The binder covered a surface of [Ribosomal protein bS18]-alanine N-acetyltransferase from Zooshikellaceae made up of a helix, strands bearing hydrophobic and acidic side chains, and neighbouring loops rich in aromatic residues.

Target sequence: MTINNLDAVLSNEMEAYSHPWSKGIFLDCLQSGYHCNVLYTQEKAVGHSVLMTVVDEAHLLNITIAPCFQGQGLGCYLLDVLIEHAKHLNATTMFLEVRESNHTAIALYQRAGFNEVGIRKNYYPLAKGRENAVLMALPLTSGG

Starting minibinder, 63 residues: RIYSREVELPDGERFTFEFGGSLSAMAAAQRRVERRFRDSPDWPRVRDAFKELAREFLREELR

In silico complex, binder last:
């Protein structure tokens, strides 16, 4: 992810979510030095992600596939790439938050080995009120 | 908003780390803490306190 592809990232972000991240948040991610990635098919940006590391923890802050490319296994592909990246960064656990109502994403994370480890009440905005986040974790170290 | 933690070191010294409410501010604070303590016997205590503060940041700023 760079300044040059940020407009495509923002377009996909706005199409994917009712409450998308702002341009300011993505610019802050780029300035932070965290791992900001764009998934391409040929020359089209079809997804993006932001991976943060703090000591031995990896935090998947954003993972997005453009709506018209969903349902093709690209979310699973991108998630697998991010898991391997976190291992290369010597993270021992990967964390994420997900809307409690996002059953498709929760199922994807469970298939990848994530487990629910908590709930953050009223974390995500809705048109009326707020929705809980499910906090999920994936151990990255083998059982050895 | 300012995220802050104080850690008492084994010699009785108190060390405080803090950062503003942005991802880049947290990243800069992390680099400063690592640079000072990575090779110190105090690193486990300092790193655990920093991880807790980072989790507090994530609860508040990216919601």
């Amino acid at each position: 992810m760079t300044i040059n592809n940020l407009d495509a990232v923002l377009s996909n972000e706005m199409e994917a979510y009712s409450h998308p991240w702002s341009k300011g948040i993505f610019l802050d991610c780029l300035q932070s030095g965290y791992h900001c990635n764009v998934l391409y098919t040929q020359e089209k940006a079809v997804g993006h992600s932001v991976l943060m590391t703090v000591v031995d923890e990896a935090h998947l802050l954003n993972i997005t596939i453009a709506p018209c490319f969903q349902g093709q296994g690209l979310g699973c592909y991108l998630l697998d790439v991010l898991i391997e990246h976190a291992k290369h960064l010597n993270a021992t656990t990967m964390f994420l938050e997900v809307r409690e109502s996002n059953h498709t994403a929760i199922a994807l994370y469970q298939r990848a080995g994530f487990n629910e480890v908590g709930i953050r009440k009223n974390y995500y905005p809705l048109a009326k009120g707020r929705e809980n986040a499910v906090l999920m974790a994936l151990p990255l170290t083998s059982g050895g | 908003r300012i995220y802050s933690r104080e850690v008492e070191l084994p010699d009785g010294e108190r060390f405080t780390f803090e950062f503003g409410g942005s991802l880049s501010a947290m990243a800069a604070a992390q680099r400063r803490v690592e640079r000072r303590f990575r090779d110190s016997p105090d690193w486990p205590r300092v790193r655990d306190a920093f991880k807790e503060l980072a989790r507090e940041f994530l609860r508040e700023e990216l919601r």

In the starting complex, binder helix 1 placed Leu23 and Ser24 against the target helix around Asp28. Binder helix 2 lay across target Val54 and Val55 and formed salt bridges with target Asp56 and Glu57. All structures and effects described here were predicted by computation, and none was checked by experiment. Each variant was built on and compared with the baseline, the best design up to that point; substitutions always refer to the binder.

Ser22Val with Arg47Asn greatly reduced predicted binding. Binder Ser22 had only grazed target Asp28, while Arg47 had rested on target Val55. The variant could not be placed reliably on the target, and the effects of the two substitutions could not be separated.

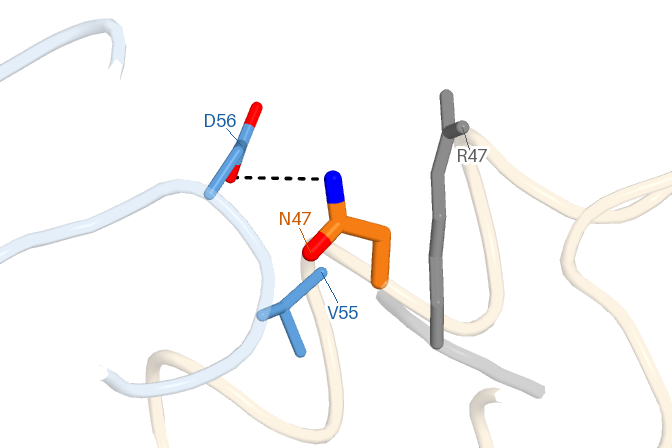
Arg47Asn near target Val55 and Asp56, with the old side chain in gray, the new one in orange and target residues in blue. Here and below, any dashes link polar atoms that lie close in one sampled model; the text counts only contacts that most of the models share.

Leu23Ile with Gln30Val also reduced predicted binding sharply. Binder Leu23 had nestled against target Cys29, Tyr34 and Leu61, whereas Gln30 had made only marginal contacts. Branching close to the backbone may fit poorly at position 23, but this pair yielded no dependable complex to inspect.

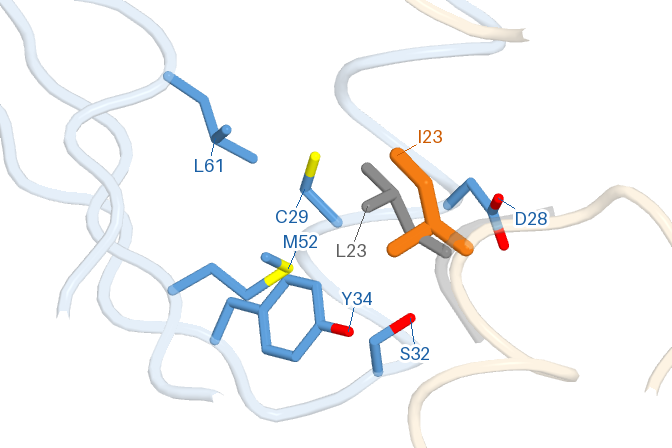
Leu23Ile among target Cys29, Tyr34 and Leu61.

With Arg47Gln alone, predicted binding was reduced. Glutamine still touched target Val55, but binder Leu23 and Met26 lost their respective contacts with target Leu61 and Met52. New backbone hydrogen bonds to target Ser32 apparently did not compensate for the lost packing.

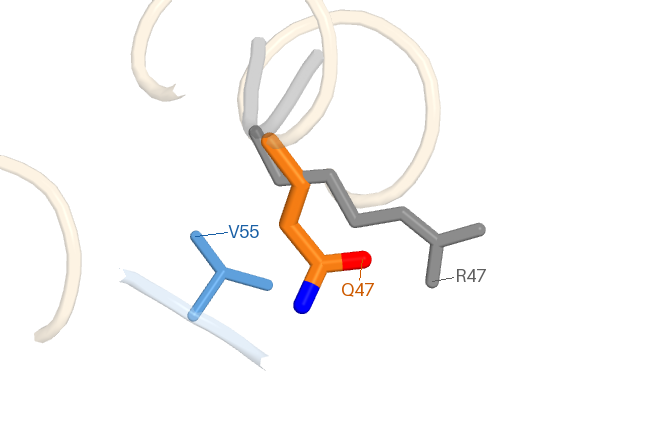
Arg47Gln beside target Val55.

Combining Ala27Tyr and Lys51Phe caused a large reduction in predicted binding, and no reliable arrangement emerged. Tyrosine may have crowded target Ser32 and Tyr34, where alanine had fitted, and phenylalanine could not reproduce the lysine's salt bridge to target Asp56.

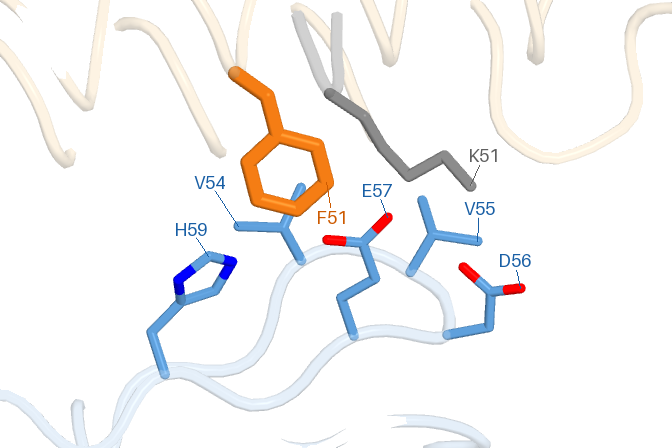
Lys51Phe near target Val55, Asp56 and Glu57.

Lys51Asp with Arg63Tyr reduced predicted binding. Binder Asp51 gave up the salt bridge to target Asp56 and brought a negative charge near target Glu57. The binder shifted, and its Tyr63 met target Trp21, Tyr123, Tyr124 and Pro125. The charge reversal may have outweighed these ring contacts.

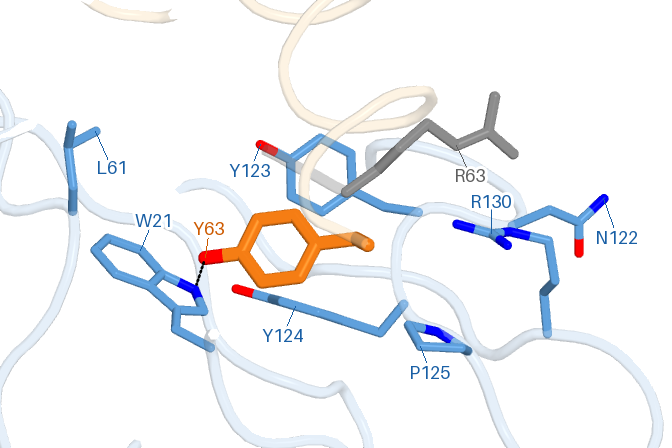
Arg63Tyr with target Trp21, Tyr123, Tyr124 and Pro125.

Leu23Phe improved predicted binding and was carried into the baseline. Phenylalanine retained the leucine's contacts with target Cys29, Tyr34 and Leu61 and added packing against target Asp28. Binder residues 23 and 24 both gained backbone hydrogen bonds to target Ser32. The larger, flat ring probably filled this hydrophobic site more fully.

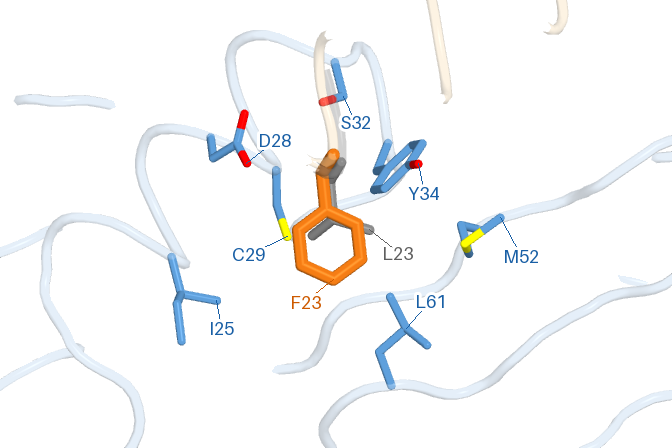
Leu23Phe among target Asp28, Cys29, Tyr34 and Leu61.

After Arg63Asn, predicted binding was reduced. Asparagine stayed against target Tyr123 and replaced a potentially repulsive approach to target Arg130 with a backbone hydrogen bond. These local changes do not explain the result, although binder Arg59 did lose its backbone hydrogen bond to target Tyr123.

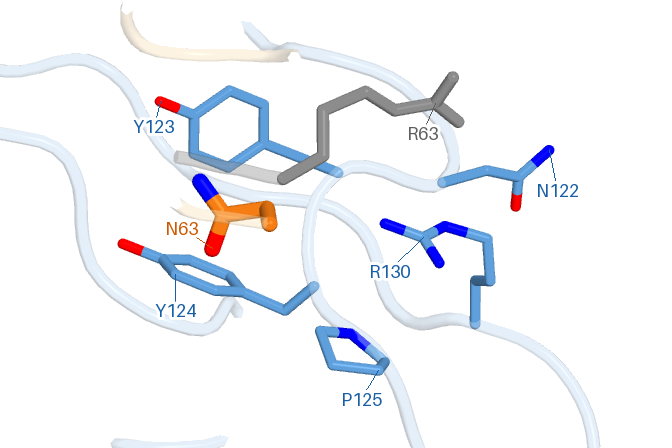
Arg63Asn near target Tyr123 and Arg130.

Leu58His strongly reduced predicted binding. Leucine had lain against target Met52, His59 and Leu61; histidine left His59 and hydrogen-bonded to target Tyr34. Binder Phe23 meanwhile lost its backbone hydrogen bonds and its contact with target Leu61, suggesting that the polar ring disturbed a hydrophobic patch shared by both binder helices.

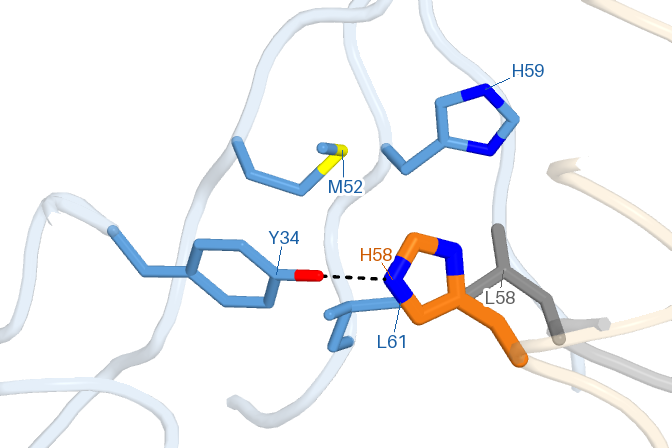
Leu58His among target Tyr34, Met52, His59 and Leu61.

Phe23Lys reduced predicted binding severely and left no trustworthy model of the complex. A likely cause was the cost of burying a charge where the ring had met target Cys29, Tyr34 and Leu61.

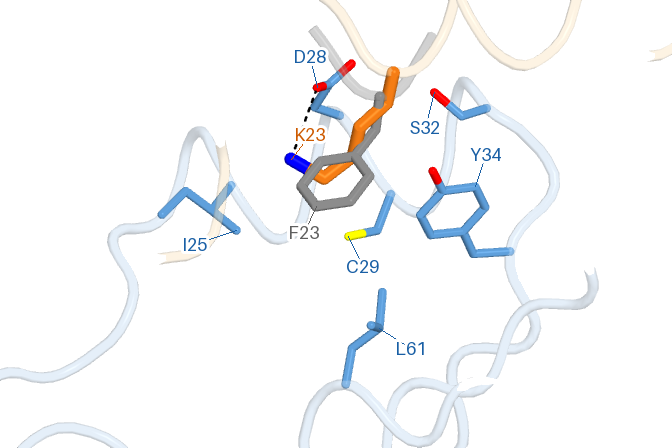
Phe23Lys near target Asp28, Cys29, Tyr34 and Leu61.

For Gln30Ala with Arg55Lys, predicted binding was greatly reduced, and the binder's position became uncertain. Binder Gln30 had touched target Val54, and Arg55 had paired with target Glu57. Although the positive charge was conserved, either shorter side chain might have failed to reach its partner.

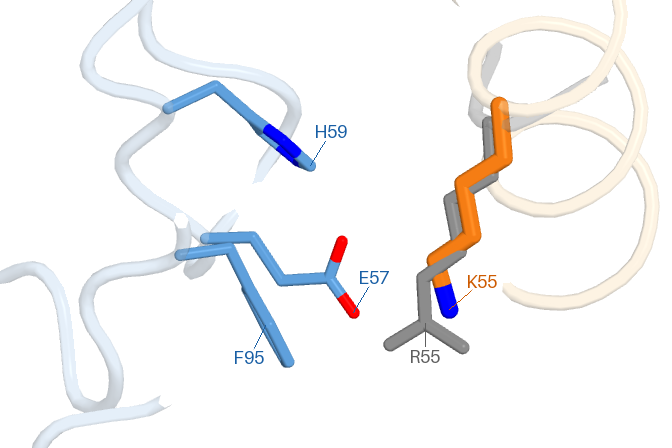
Arg55Lys near target Glu57, His59 and Phe95.

Phe23Ile produced a large reduction in predicted binding. Isoleucine still touched target Asp28, Cys29 and Tyr34 but no longer reached Leu61, and binder residues 23 and 24 lost their hydrogen bonds to the target helix. Hydrophobicity alone thus seemed insufficient, perhaps because the β-branched side chain displaced the adjoining backbone.

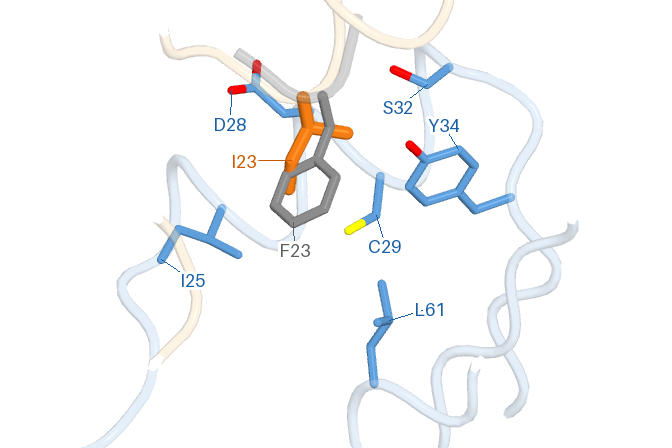
Phe23Ile among target Asp28, Cys29, Tyr34 and Leu61.

Ser22Arg with Glu34Lys improved predicted binding, and both entered the baseline. Where serine had scarcely reached target Asp28, arginine formed a salt bridge to it and a hydrogen bond to target Gln31. Binder Glu34 had brushed target Val55, while Lys34 made no persistent contact. The arginine offered the more direct explanation, but both substitutions added positive charge against a site with several acidic residues, and neither was tested alone.

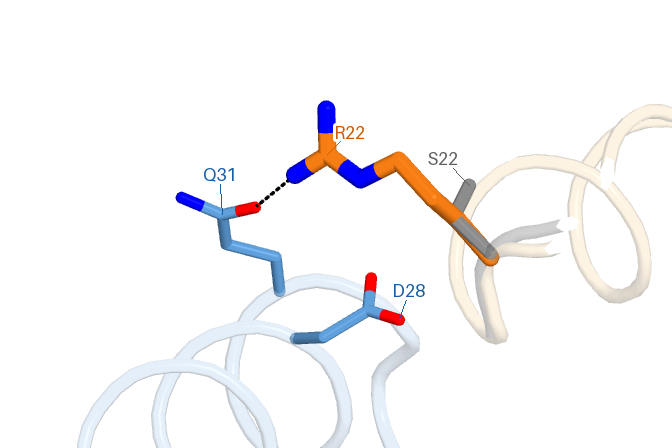
Ser22Arg beside target Asp28 and Gln31.

When Phe23Tyr was paired with Arg31Glu, predicted binding was reduced. Tyrosine preserved most of the ring's contacts, but both it and binder Met26 lost touch with target Met52. Binder Glu31 lacked the arginine's faint contact with target Ser32. Either the added hydroxyl or the charge reversal could have been responsible.

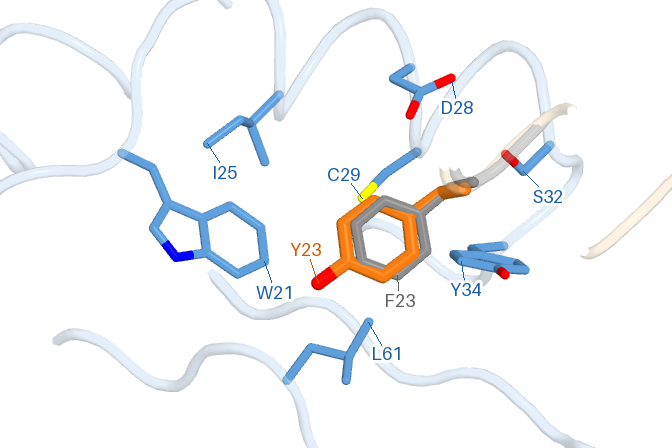
Phe23Tyr among target Asp28, Cys29, Tyr34 and Leu61.

Ala54Arg sharply reduced predicted binding, with no credible placement of the binder. The alanine had sat directly against target Val54, where there was probably too little room for a long, charged side chain.

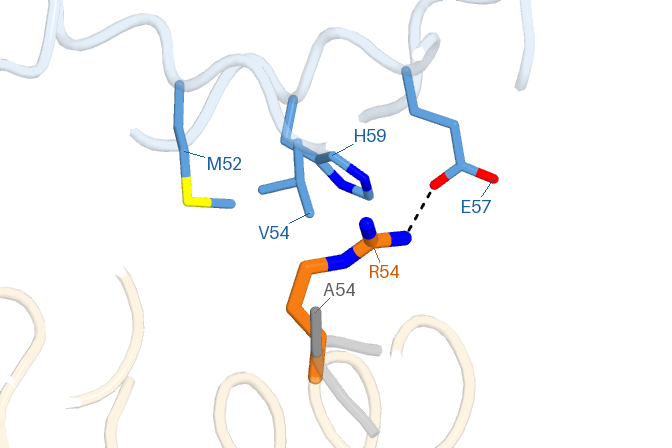
Ala54Arg near target Met52, Val54, Glu57 and His59.

The variant carrying Phe23Met and Gln30Phe showed reduced predicted binding. Binder Phe30 settled against target Val54 and Val55, which glutamine had only skimmed. However, binder Met23 lacked the ring's contact with target Met52, and residues 23 and 24 lost their backbone hydrogen bonds to target Ser32, possibly cancelling any gain.

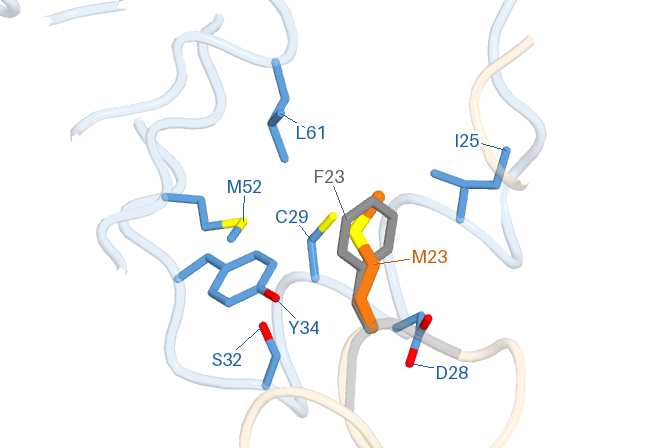
Phe23Met near target Ser32, Tyr34, Met52 and Leu61.

With Met26Leu, predicted binding was improved, and the substitution joined the baseline. Methionine had packed against target Met52, whereas leucine only lightly touched that residue and target Tyr34. The benefit may have been indirect: binder Gln30 gained a hydrogen bond to the backbone of target Thr53, and binder Arg59 regained its backbone hydrogen bond to target Tyr123.

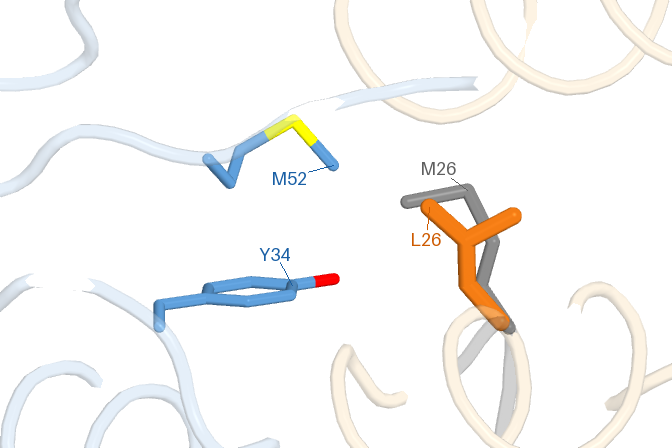
Met26Leu beside target Tyr34 and Met52.

The reversion Phe23Leu reduced predicted binding. Leucine maintained backbone hydrogen bonds but packed only against target Tyr34, giving up the ring's packing with target Asp28, Cys29 and Leu61. This supported the inference that phenylalanine filled the site better.

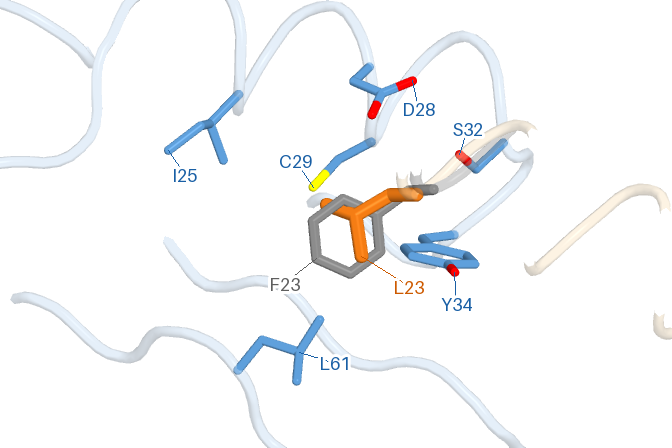
Phe23Leu among target Asp28, Cys29, Tyr34 and Leu61.

Arg31Lys together with Arg32Phe reduced predicted binding. Binder position 31 lost a glancing contact with target Ser32, and binder position 32 had no lasting contact before or after. The contacts did not account for this outcome.

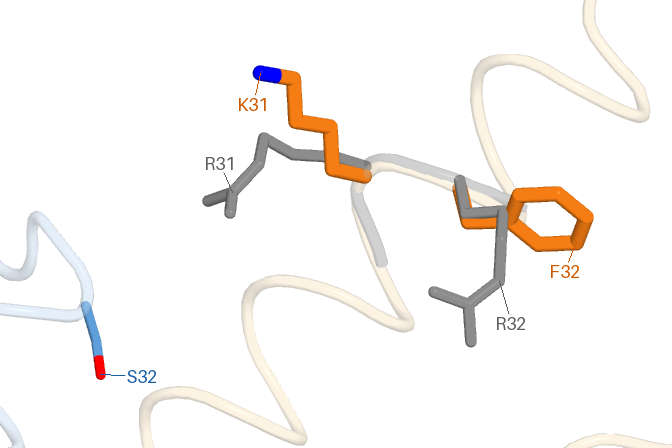
Arg31Lys and Arg32Phe with target Ser32.

The best design overall therefore carried Ser22Arg, Leu23Phe, Met26Leu and Glu34Lys. Its predicted binding was greatly improved over the start, and its interface was modelled with confidence.

Final sequence: RIYSREVELPDGERFTFEFGGRFSALAAAQRRVKRRFRDSPDWPRVRDAFKELAREFLREELR

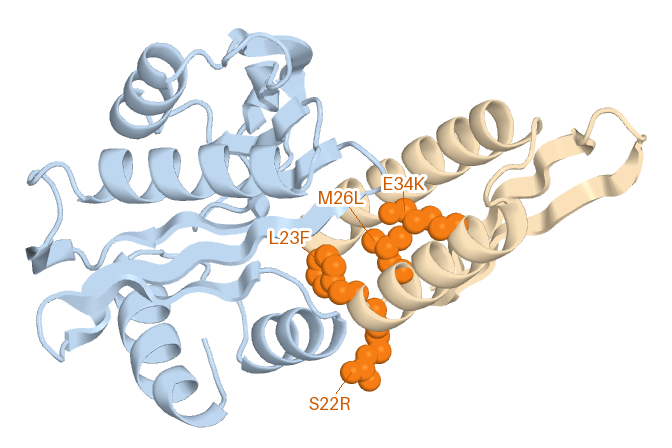
The whole final complex, with the target in pale blue, the binder in pale orange and side chains that differ from the start as orange spheres.

On binder helix 1, the predictions favored phenylalanine at position 23, set against target Cys29, Tyr34 and Leu61, with binder residues 23 and 24 hydrogen-bonded to target Asp28 and Ser32. Leucine was preferred to methionine at binder position 26, and Gln30 supplied hydrogen bonds to the target backbone. Binder Arg22 and Lys34 were favored as a pair, although in the final complex Lys34 touched target Val55 and Arg22 was not among the main contacts.

On binder helix 2, the favored designs kept a small Ala54 and an aromatic Phe50 against target Val54, Trp43 and Arg47 against target Val55, and a nonpolar Leu58 against target His59 and Leu61. Positive side chains at binder positions 51 and 55 met target Asp56 and Glu57, and the terminal Arg63 lay on target Tyr123. Single substitutions in the binder argued against shortening Arg47 or Arg63 to an amide, and the predictions most strongly disfavored a charged or β-branched residue at position 23, a bulky charged one at 54 and a polar ring at 58.